The target is the bacterial HTH-type transcriptional regulatory protein GabR.

Target sequence: MFDIDLQSRTPIYEQLYRRVTELVVKRQLMPGDKLPSVRGLAKSLGVNPNTVSKAFQNLERDGVIYSLPGRGSFISEKKSDTIRENAMADFRKAATEAVLSGLEEDVIISAVKEIYKKGSGGSND

Starting minibinder sequence: PSPREREEGSLRAFVLLLSLPDEDREILFKAYAAFQNGDYREARRYYEILYRRGDARHQSWIRFFLEVIAAQ

Structure prediction before any mutation:
């Protein structure tokens, strides 16, 4: 479950960064989509504008968004493919190490299925 | 909707997208797509579903859309 949580140990700017990146990967934010202003979003979320600004700066540094002076900030066209490609490369490396360490195919597949199951939000004990 | 209402709508849709649980995001996309396309009957239907499912904070954000739709 993802929410912006003012009580979390994770810094709010990092939560915001992760949420935007997740939405881009899931194609729920598309290239060219305009983000709200830093001040508008900060007011709406009840957080300091510097927190939103830091998240936007980090998103821009990593190529997730771009800014046009006087126009605002927008989702970048190619970053979601790169994020997915890098994630797959990291996963392949880890999976290879698991195979070489003797883990069987069914064990590895079950682990992946458990990750999807956790993503659906198990709040039952 | 006026330019001000469109700007406010974009902000509120983005806030809802950040804060709604995964299971409600599909309904949000349908609601906002209908709203942007002027299909206010369908937009109202989906925003009412989100309203009934949401807590007080989400309901406050959704009410904006319902009020704008009612004025159309």
């Amino acid at each position: 479950m993802f929410d912006i949580d003012l009580q979390s140990r994770t810094p709010i700017y990092e939560q915001l960064y992760r949420r935007v990146t997740e939405l881009v990967v899931k194609r729920q934010l598309m290239p060219g989509d305009k983000l709200p202003s830093v001040r508008g979003l900060a007011k709406s979320l009840g957080v300091n504008p510097n927190t939103v600004s830091k998240a936007f700066q980090n998103l821009e540094r990593d190529g997730v968004i771009y800014s046009l002076p006087g126009r605002g900030s927008f989702i970048s066209e190619k970053k979601s493919d790169t994020i997915r490609e890098n994630a797959m490369a990291d996963f392949r490396k880890a999976a290879t190490e698991a195979v070489l360490s003797g883990l069987e195919e069914d064990v590895i597949i079950s682990a992946v299925k458990e990750i999807y199951k956790k993503g659906s939000g198990g709040s039952n004990d | 909707p006026s330019p001000r209402e469109r700007e406010e709508g974009s902000l509120r849709a983005f806030v809802l997208l950040l804060s709604l649980p995964d299971e409600d995001r599909e309904i949000l996309f349908k609601a906002y797509a209908a709203f942007q396309n002027g299909d206010y009957r369908e937009a109202r239907r989906y925003y009412e579903i989100l309203y009934r499912r949401g807590d007080a904070r989400h309901q406050s954000w959704i009410r904006f859309f319902l009020e704008v739709i009612a004025a159309q």

All structures here are models, and the effects on binding are computed estimates that no experiment has checked.

The first mutant is p.Leu17Trp, with the starting design as the reference. Leu17, in the binder's first helix, rests against target Leu23 and Leu29 and makes a backbone hydrogen bond to target Arg19. The variant's predicted affinity decreases. No reliable binding pose emerges, so the tryptophan's contacts are unknown, but an indole may be too bulky for a spot that accommodates leucine.

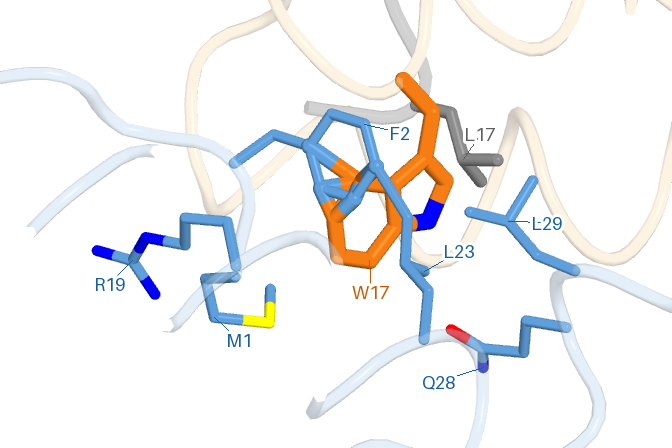
The p.Leu17Trp swap, with the old side chain in gray, the new one in orange, and target residues including Arg19, Leu23 and Leu29 in blue. Only one of the repeated predictions is pictured each time, with dashes for its possible hydrogen bonds; only those that persist from model to model count as bonds in the text.

The swap p.Arg25Val is in helix 2, where the binder's arginine hydrogen-bonds to target Gln28 while sitting near two other positive charges, target Arg19 and Lys26. When it is introduced into the reference, modeled binding declines. The valine cannot be placed with confidence. Presumably the arginine's reach and hydrogen bond are worth more than any relief from charge repulsion.

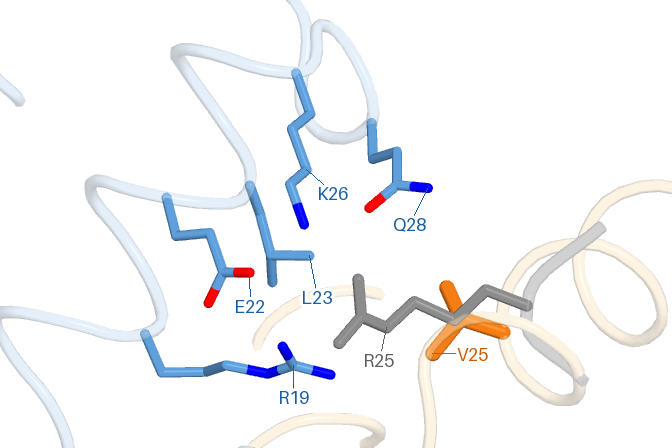
The p.Arg25Val swap overlaid on the reference pose, with target Arg19, Lys26 and Gln28.

In binder helix 4, p.Trp61Leu replaces a tryptophan that leans on target Ser44. Predicted binding by this mutant trails that of the reference. The model is too uncertain to show what leucine touches, though the smaller side chain may not cover the surface that the ring does.

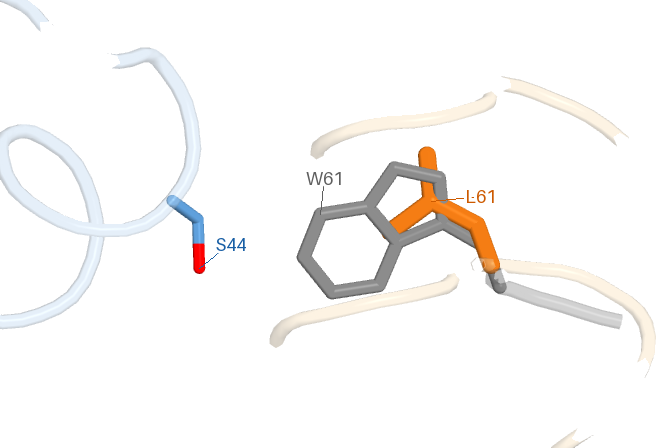
The p.Trp61Leu swap beside target Ser44.

Next the binder is altered by p.Val15Asn/p.Ser19Tyr/p.Arg25Asp. Its Val15 only grazes target Leu41, Ser44 and Leu45, its Ser19 grazes target Asp3 and Arg19, and its Arg25 bonds to target Gln28. The computed grip on the target loosens, and there is no dependable pose to inspect. Losing the arginine could contribute, but the three effects cannot be separated.

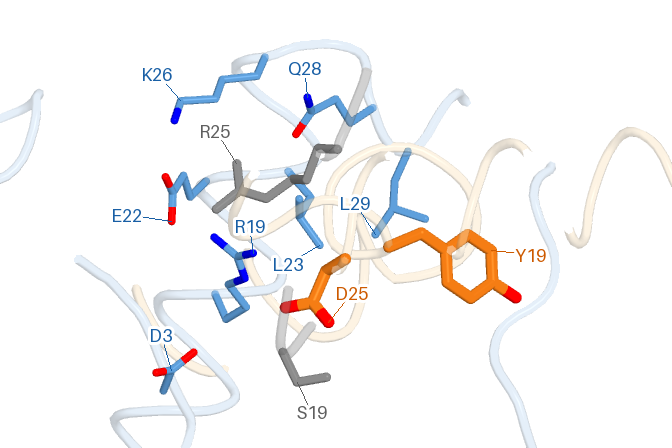
The p.Arg25Asp and p.Ser19Tyr swaps overlaid on the reference pose, with target Asp3, Arg19, Lys26 and Gln28.

The mutant p.Asp22Glu/p.Arg25Ala/p.Phe29Leu changes three positions in helix 2. Binder Asp22 lies near the like charge of target Glu22, while binder Arg25 and Phe29 both contact target Gln28. The combination reduces predicted affinity. Its contacts are unresolved, although shrinking both partners of target Gln28 at once could leave that loop residue poorly held.

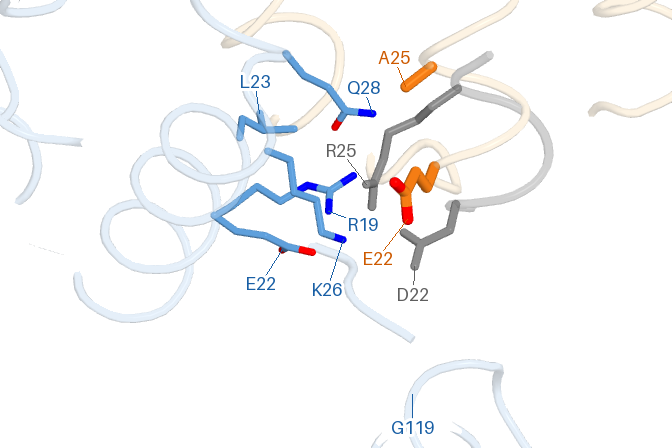
The p.Arg25Ala and p.Asp22Glu swaps overlaid on the reference pose, with target Glu22, Lys26 and Gln28.

With p.Leu11Glu/p.Asp22Asn/p.Arg25Tyr, the binder gives up the leucine that covers target Pro36, Gly40 and Leu41, the acid near target Glu22, and the arginine bonded to target Gln28. This variant's affinity is predicted to decrease. No trustworthy complex results. A charge on a nonpolar patch is one plausible cost, and the missing arginine is another.

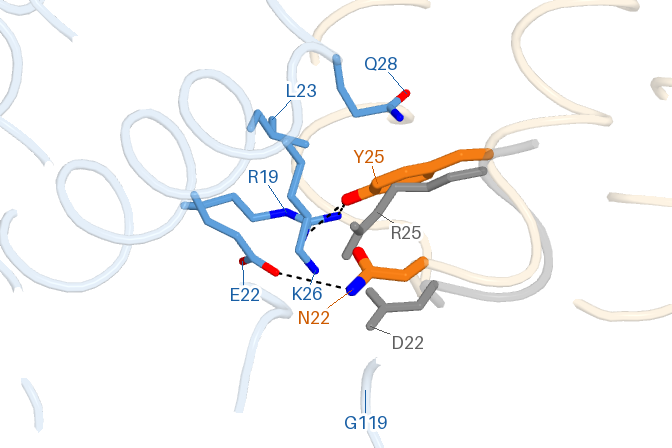
The p.Arg25Tyr and p.Asp22Asn swaps with target Glu22, Lys26 and Gln28.

The swaps in p.Val15Leu/p.Leu18Met/p.Phe29Leu each trade one hydrophobic residue for another. Binder Val15 skims target Leu41, Ser44 and Leu45, binder Leu18 meets target Arg19 through packing and a backbone hydrogen bond, and binder Phe29 lies against target Gln28. When these enter the reference, predicted binding declines. The pose is uncertain, so contacts offer no explanation, but preserving hydrophobicity is apparently not enough.

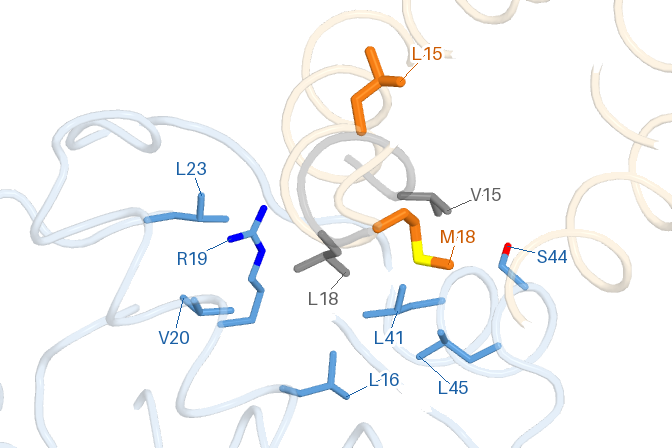
The p.Leu18Met and p.Val15Leu swaps with target Arg19, Leu41, Ser44 and Leu45.

The swap p.Trp61Ala cuts the binder side chain that rests on target Ser44 down to a methyl group. Modeled binding falls behind that of the reference, with no well-defined pose. Since leucine also falls short here, the large ring probably contributes something, either at the interface or in supporting the binder's own fold.

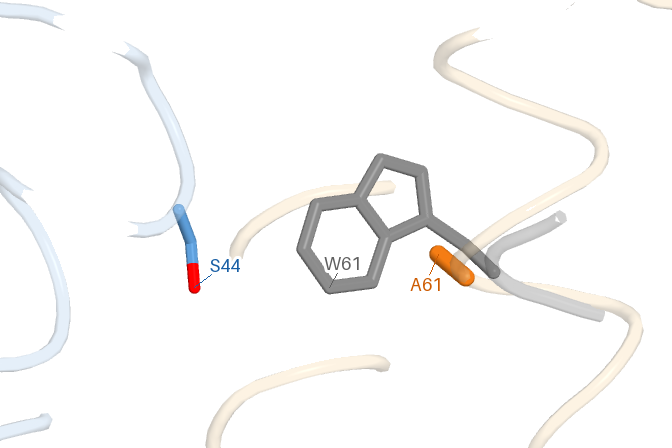
The p.Trp61Ala swap beside target Ser44.

Now the binder is altered by p.Asp22Glu alone, which adds one methylene to the acid near target Glu22. Its predicted grip tightens. The new glutamate is still close to that like charge, but it lies against target Lys26 and forms a salt bridge with it. The pose shifts, and binder Leu17 and Leu20 lose their backbone hydrogen bonds to target Arg19. The extra reach to the lysine seems to outweigh those losses, which also suggests that the earlier triple containing this swap suffered from its other changes. This mutant becomes the reference.

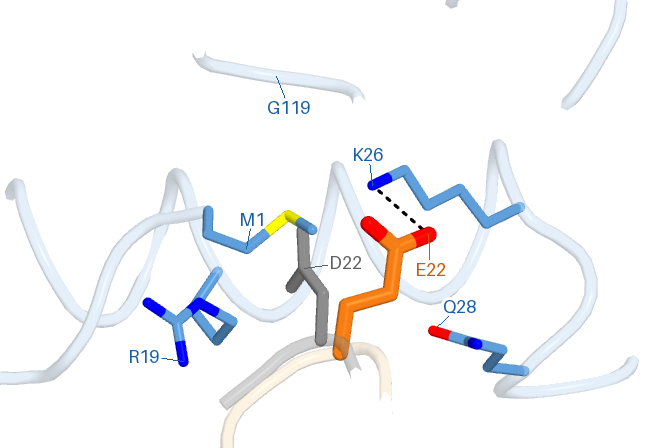
The p.Asp22Glu swap with target Arg19, Lys26 and Gln28.

On that background comes p.Ser19Thr/p.Glu22Gln/p.Phe29Leu. Binder Ser19 has only glancing contact with target Asp3 and Arg19, binder Glu22 pairs with target Lys26, and binder Phe29 rests on target Gln28. The combination greatly enhances predicted affinity. Binder Gln22 hydrogen-bonds to target Lys26, binder Leu29 keeps the contact with target Gln28, and binder Thr19 just brushes target Arg19 and Leu45. The pose shifts again, bringing binder Val15 against target Ser44 and binder Leu17 against target Gln28.

A reasonable reading is that glutamine retains glutamate's reach without being repelled by target Glu22. However, no mutant isolates any of these swaps, so the credit belongs to the set. All three carry forward in the new reference.

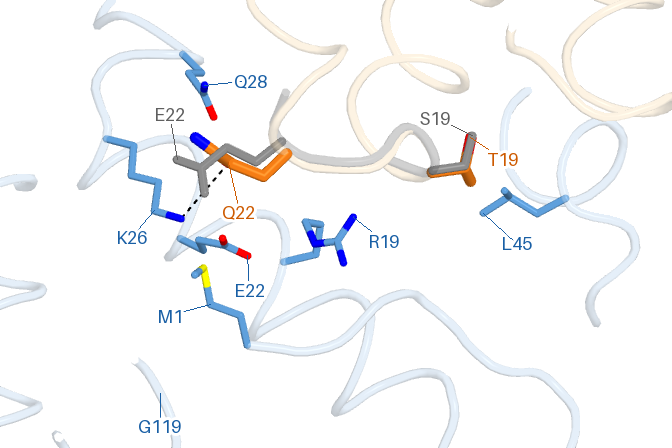
The p.Glu22Gln and p.Ser19Thr swaps with target Arg19, Glu22, Lys26 and Leu45.

The mutant p.Leu11Lys/p.Leu17Ala/p.Leu20Asp replaces three binder leucines. Leu11 sits on target Pro36 and Gly40, Leu17 nestles against target Leu23, Gln28 and Leu29, and Leu20, in a loop, hardly reaches target Asp3 and Arg19. Predicted affinity decreases sharply. The model settles on no convincing arrangement, perhaps because two nonpolar contacts along helix 1 are disturbed together.

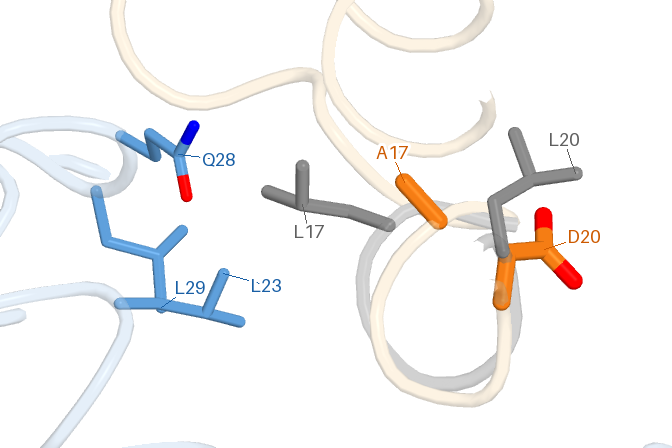
The p.Leu17Ala and p.Leu20Asp swaps overlaid on the reference pose, with target Leu23, Gln28 and Leu29.

The swap p.Phe14Val changes the helix 1 residue whose ring lies among target Leu29, Leu35, Pro36 and Leu41. When it is introduced into the reference, computed binding declines steeply. There is no reliable pose, but a short, branched valine is unlikely to span the hydrophobic cluster that phenylalanine covers.

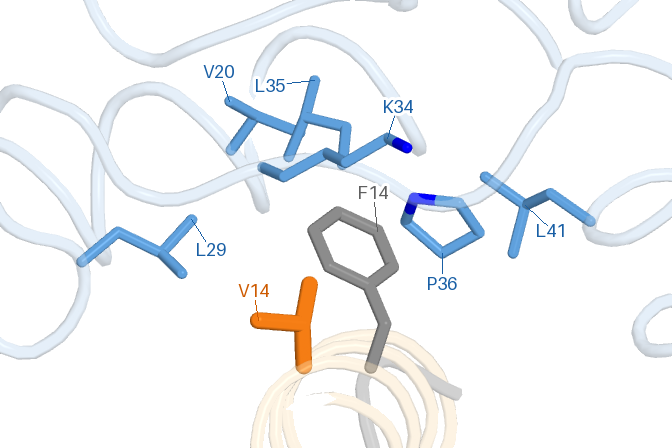
The p.Phe14Val swap with target Leu29, Leu35, Pro36 and Leu41.

The swap p.Arg25Asp reverses a charge on the binder. In the current reference, Arg25 forms a salt bridge with target Glu22, lies along target Leu23 and Gln28, and hydrogen-bonds to that glutamine. Predicted binding trails the reference by a wide margin, and the new contacts cannot be assigned. Although target Arg19 and Lys26 are nearby, aspartate would probably repel target Glu22 and is too short to reproduce the arginine's packing.

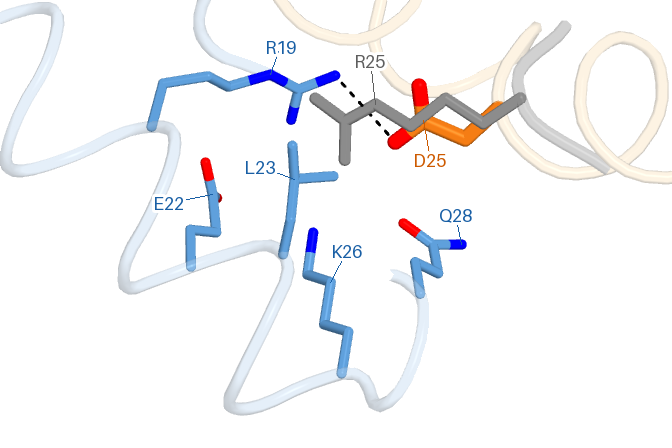
The p.Arg25Asp swap with target Arg19, Glu22, Leu23, Lys26 and Gln28.

The binder is next altered by p.Val15Asn, at a valine that now presses against target Ser44. Its modeled grip loosens considerably. The binder adopts a different pose, with Asn15 against target Leu23. Asparagine is more polar than valine and a poor helix former, so it may fail to support the way helix 1 sits in the reference.

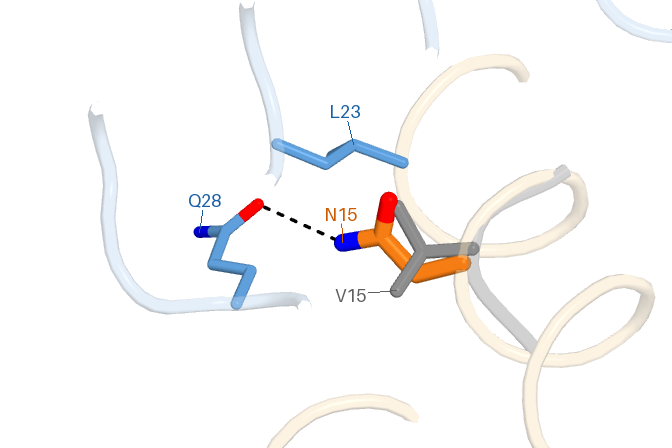
The p.Val15Asn swap with target Leu23 and Gln28, the earlier binder overlaid on the mutant's pose.

The single swap p.Leu11Glu puts an acid where the binder's leucine covers target Pro36 and Gly40. It reduces predicted affinity. Glutamate keeps both contacts and adds a hydrogen bond to target Ser44, so the contacts alone do not explain the drop. The likely cost is stripping water from a carboxylate to lay it on a largely nonpolar surface.

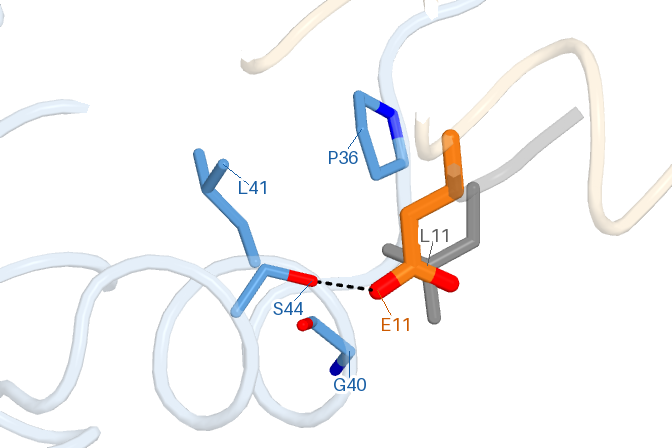
The p.Leu11Glu swap with target Pro36, Gly40, Leu41 and Ser44.

In p.Leu11Gly/p.Phe14Pro/p.Arg25Gln, the binder residues replaced are the leucine on target Pro36 and Gly40, the phenylalanine in the hydrophobic cluster, and the arginine linking target Glu22 and Gln28. The variant's expected affinity decreases greatly, and no credible pose is found. Beyond the loss of three interface side chains, glycine and proline could both destabilize helix 1.

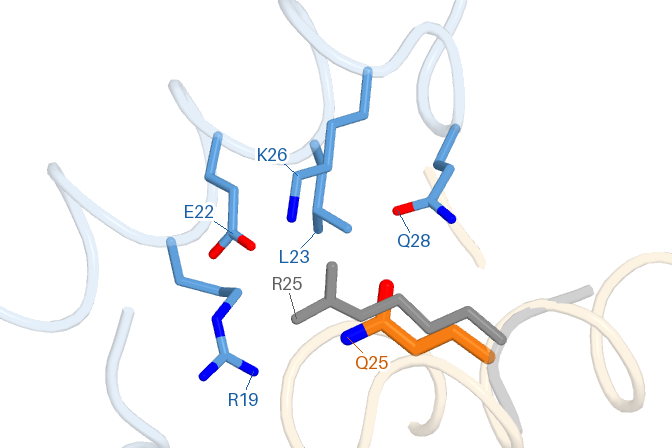
The p.Arg25Gln swap overlaid on the reference pose, with target Glu22, Leu23 and Gln28.

The swap p.Phe14Met puts a flexible hydrophobic chain in place of the binder ring that contacts target Leu29, Leu35, Pro36 and Leu41. With it in the reference, predicted binding declines sharply. Methionine still touches the first three but misses Leu41, and binder Arg25 loses its hydrogen bond to target Gln28. Taken with the valine result, this suggests that the site needs the breadth and rigidity of the ring.

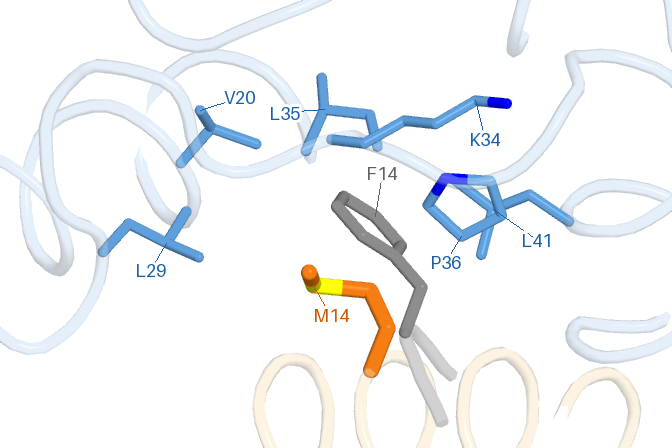
The p.Phe14Met swap with target Leu29, Leu35, Pro36 and Leu41.

The mutant p.Leu18Phe/p.Leu20Tyr/p.Gln22Tyr introduces three aromatics. Binder Leu18 rests on target Arg19 and Leu41, with a backbone hydrogen bond to the arginine, while binder Leu20 is at the fringe and binder Gln22 bonds to target Lys26. Computed binding lags far behind that of the reference. Without a dependable pose, crowding at position 18 and loss of the lysine contact are only candidate explanations.

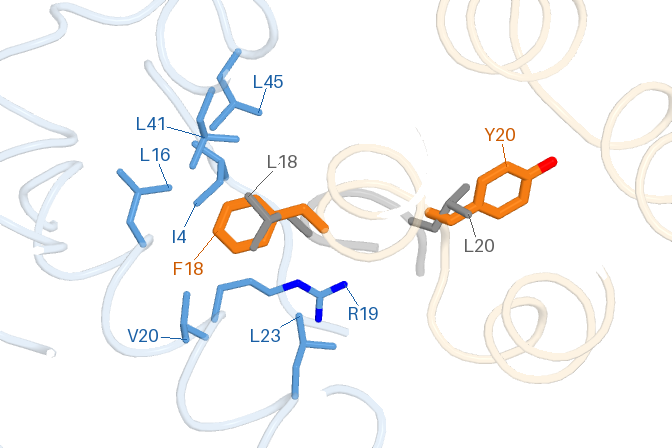
The p.Leu18Phe and p.Leu20Tyr swaps with target Leu16, Arg19, Leu41 and Leu45.

The binder is altered by p.Leu17Lys/p.Leu18Phe/p.Leu20Tyr. Its Leu17 contacts target Leu23, Gln28 and Leu29, its Leu18 contacts target Arg19 and Leu41, and its Leu20 skims target Asp3 and Arg19. The predicted grip is much looser, and the binder's placement is uncertain. Lysine would be a poor match for the target's leucines, but the two aromatic swaps shared with the previous mutant could equally be responsible.

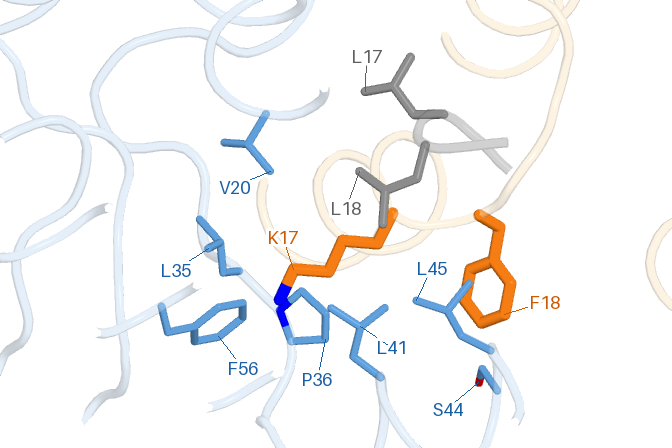
The p.Leu18Phe and p.Leu17Lys swaps overlaid on the reference pose, with target Val20, Leu35, Leu41 and Leu45.

The best design overall is therefore p.Ser19Thr/p.Asp22Gln/p.Phe29Leu relative to the start. It is predicted to bind far better than the starting design, and its interface is modeled with confidence.

Its sequence: PSPREREEGSLRAFVLLLTLPQEDREILLKAYAAFQNGDYREARRYYEILYRRGDARHQSWIRFFLEVIAAQ

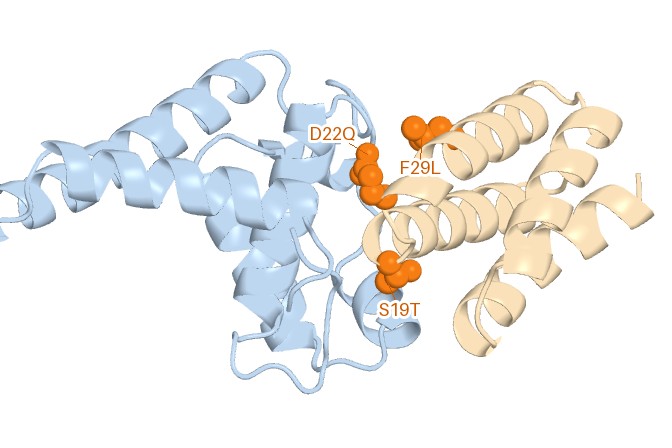
The whole final complex, with the target in pale blue, the binder in pale orange, and side chains that differ from the start as orange spheres.

For this target, the predictions favor a closely fitted nonpolar face on binder helix 1. Phe14 is central, spanning target Leu29, Leu35, Pro36 and Leu41, and neither valine nor methionine can stand in for it. Around it, the binder does best with Leu11 on target Pro36 and Gly40, Val15 on target Ser44, and Leu17 against target Leu23, Gln28 and Leu29. Binder Leu18, on target Arg19 and Leu41, also looks worth keeping, although it is only ever changed alongside other residues.

On helix 2, the models prefer long polar side chains: Arg25 to engage target Glu22 and Gln28, and a residue at binder position 22 that reaches target Lys26. Glutamate beats aspartate there, and neutral glutamine appears in the best design together with binder Thr19 and Leu29. In helix 4, tryptophan at position 61 is favored over leucine or alanine, at least in the starting background.

The predictions argue against charged or polar residues on the nonpolar face, a bulky ring at binder position 17, and replacing Phe14 or Arg25. They also show why one contact should not be judged alone: binder Arg25 is favored despite its positive neighbors, while Glu11 gains a hydrogen bond and is still expected to weaken binding.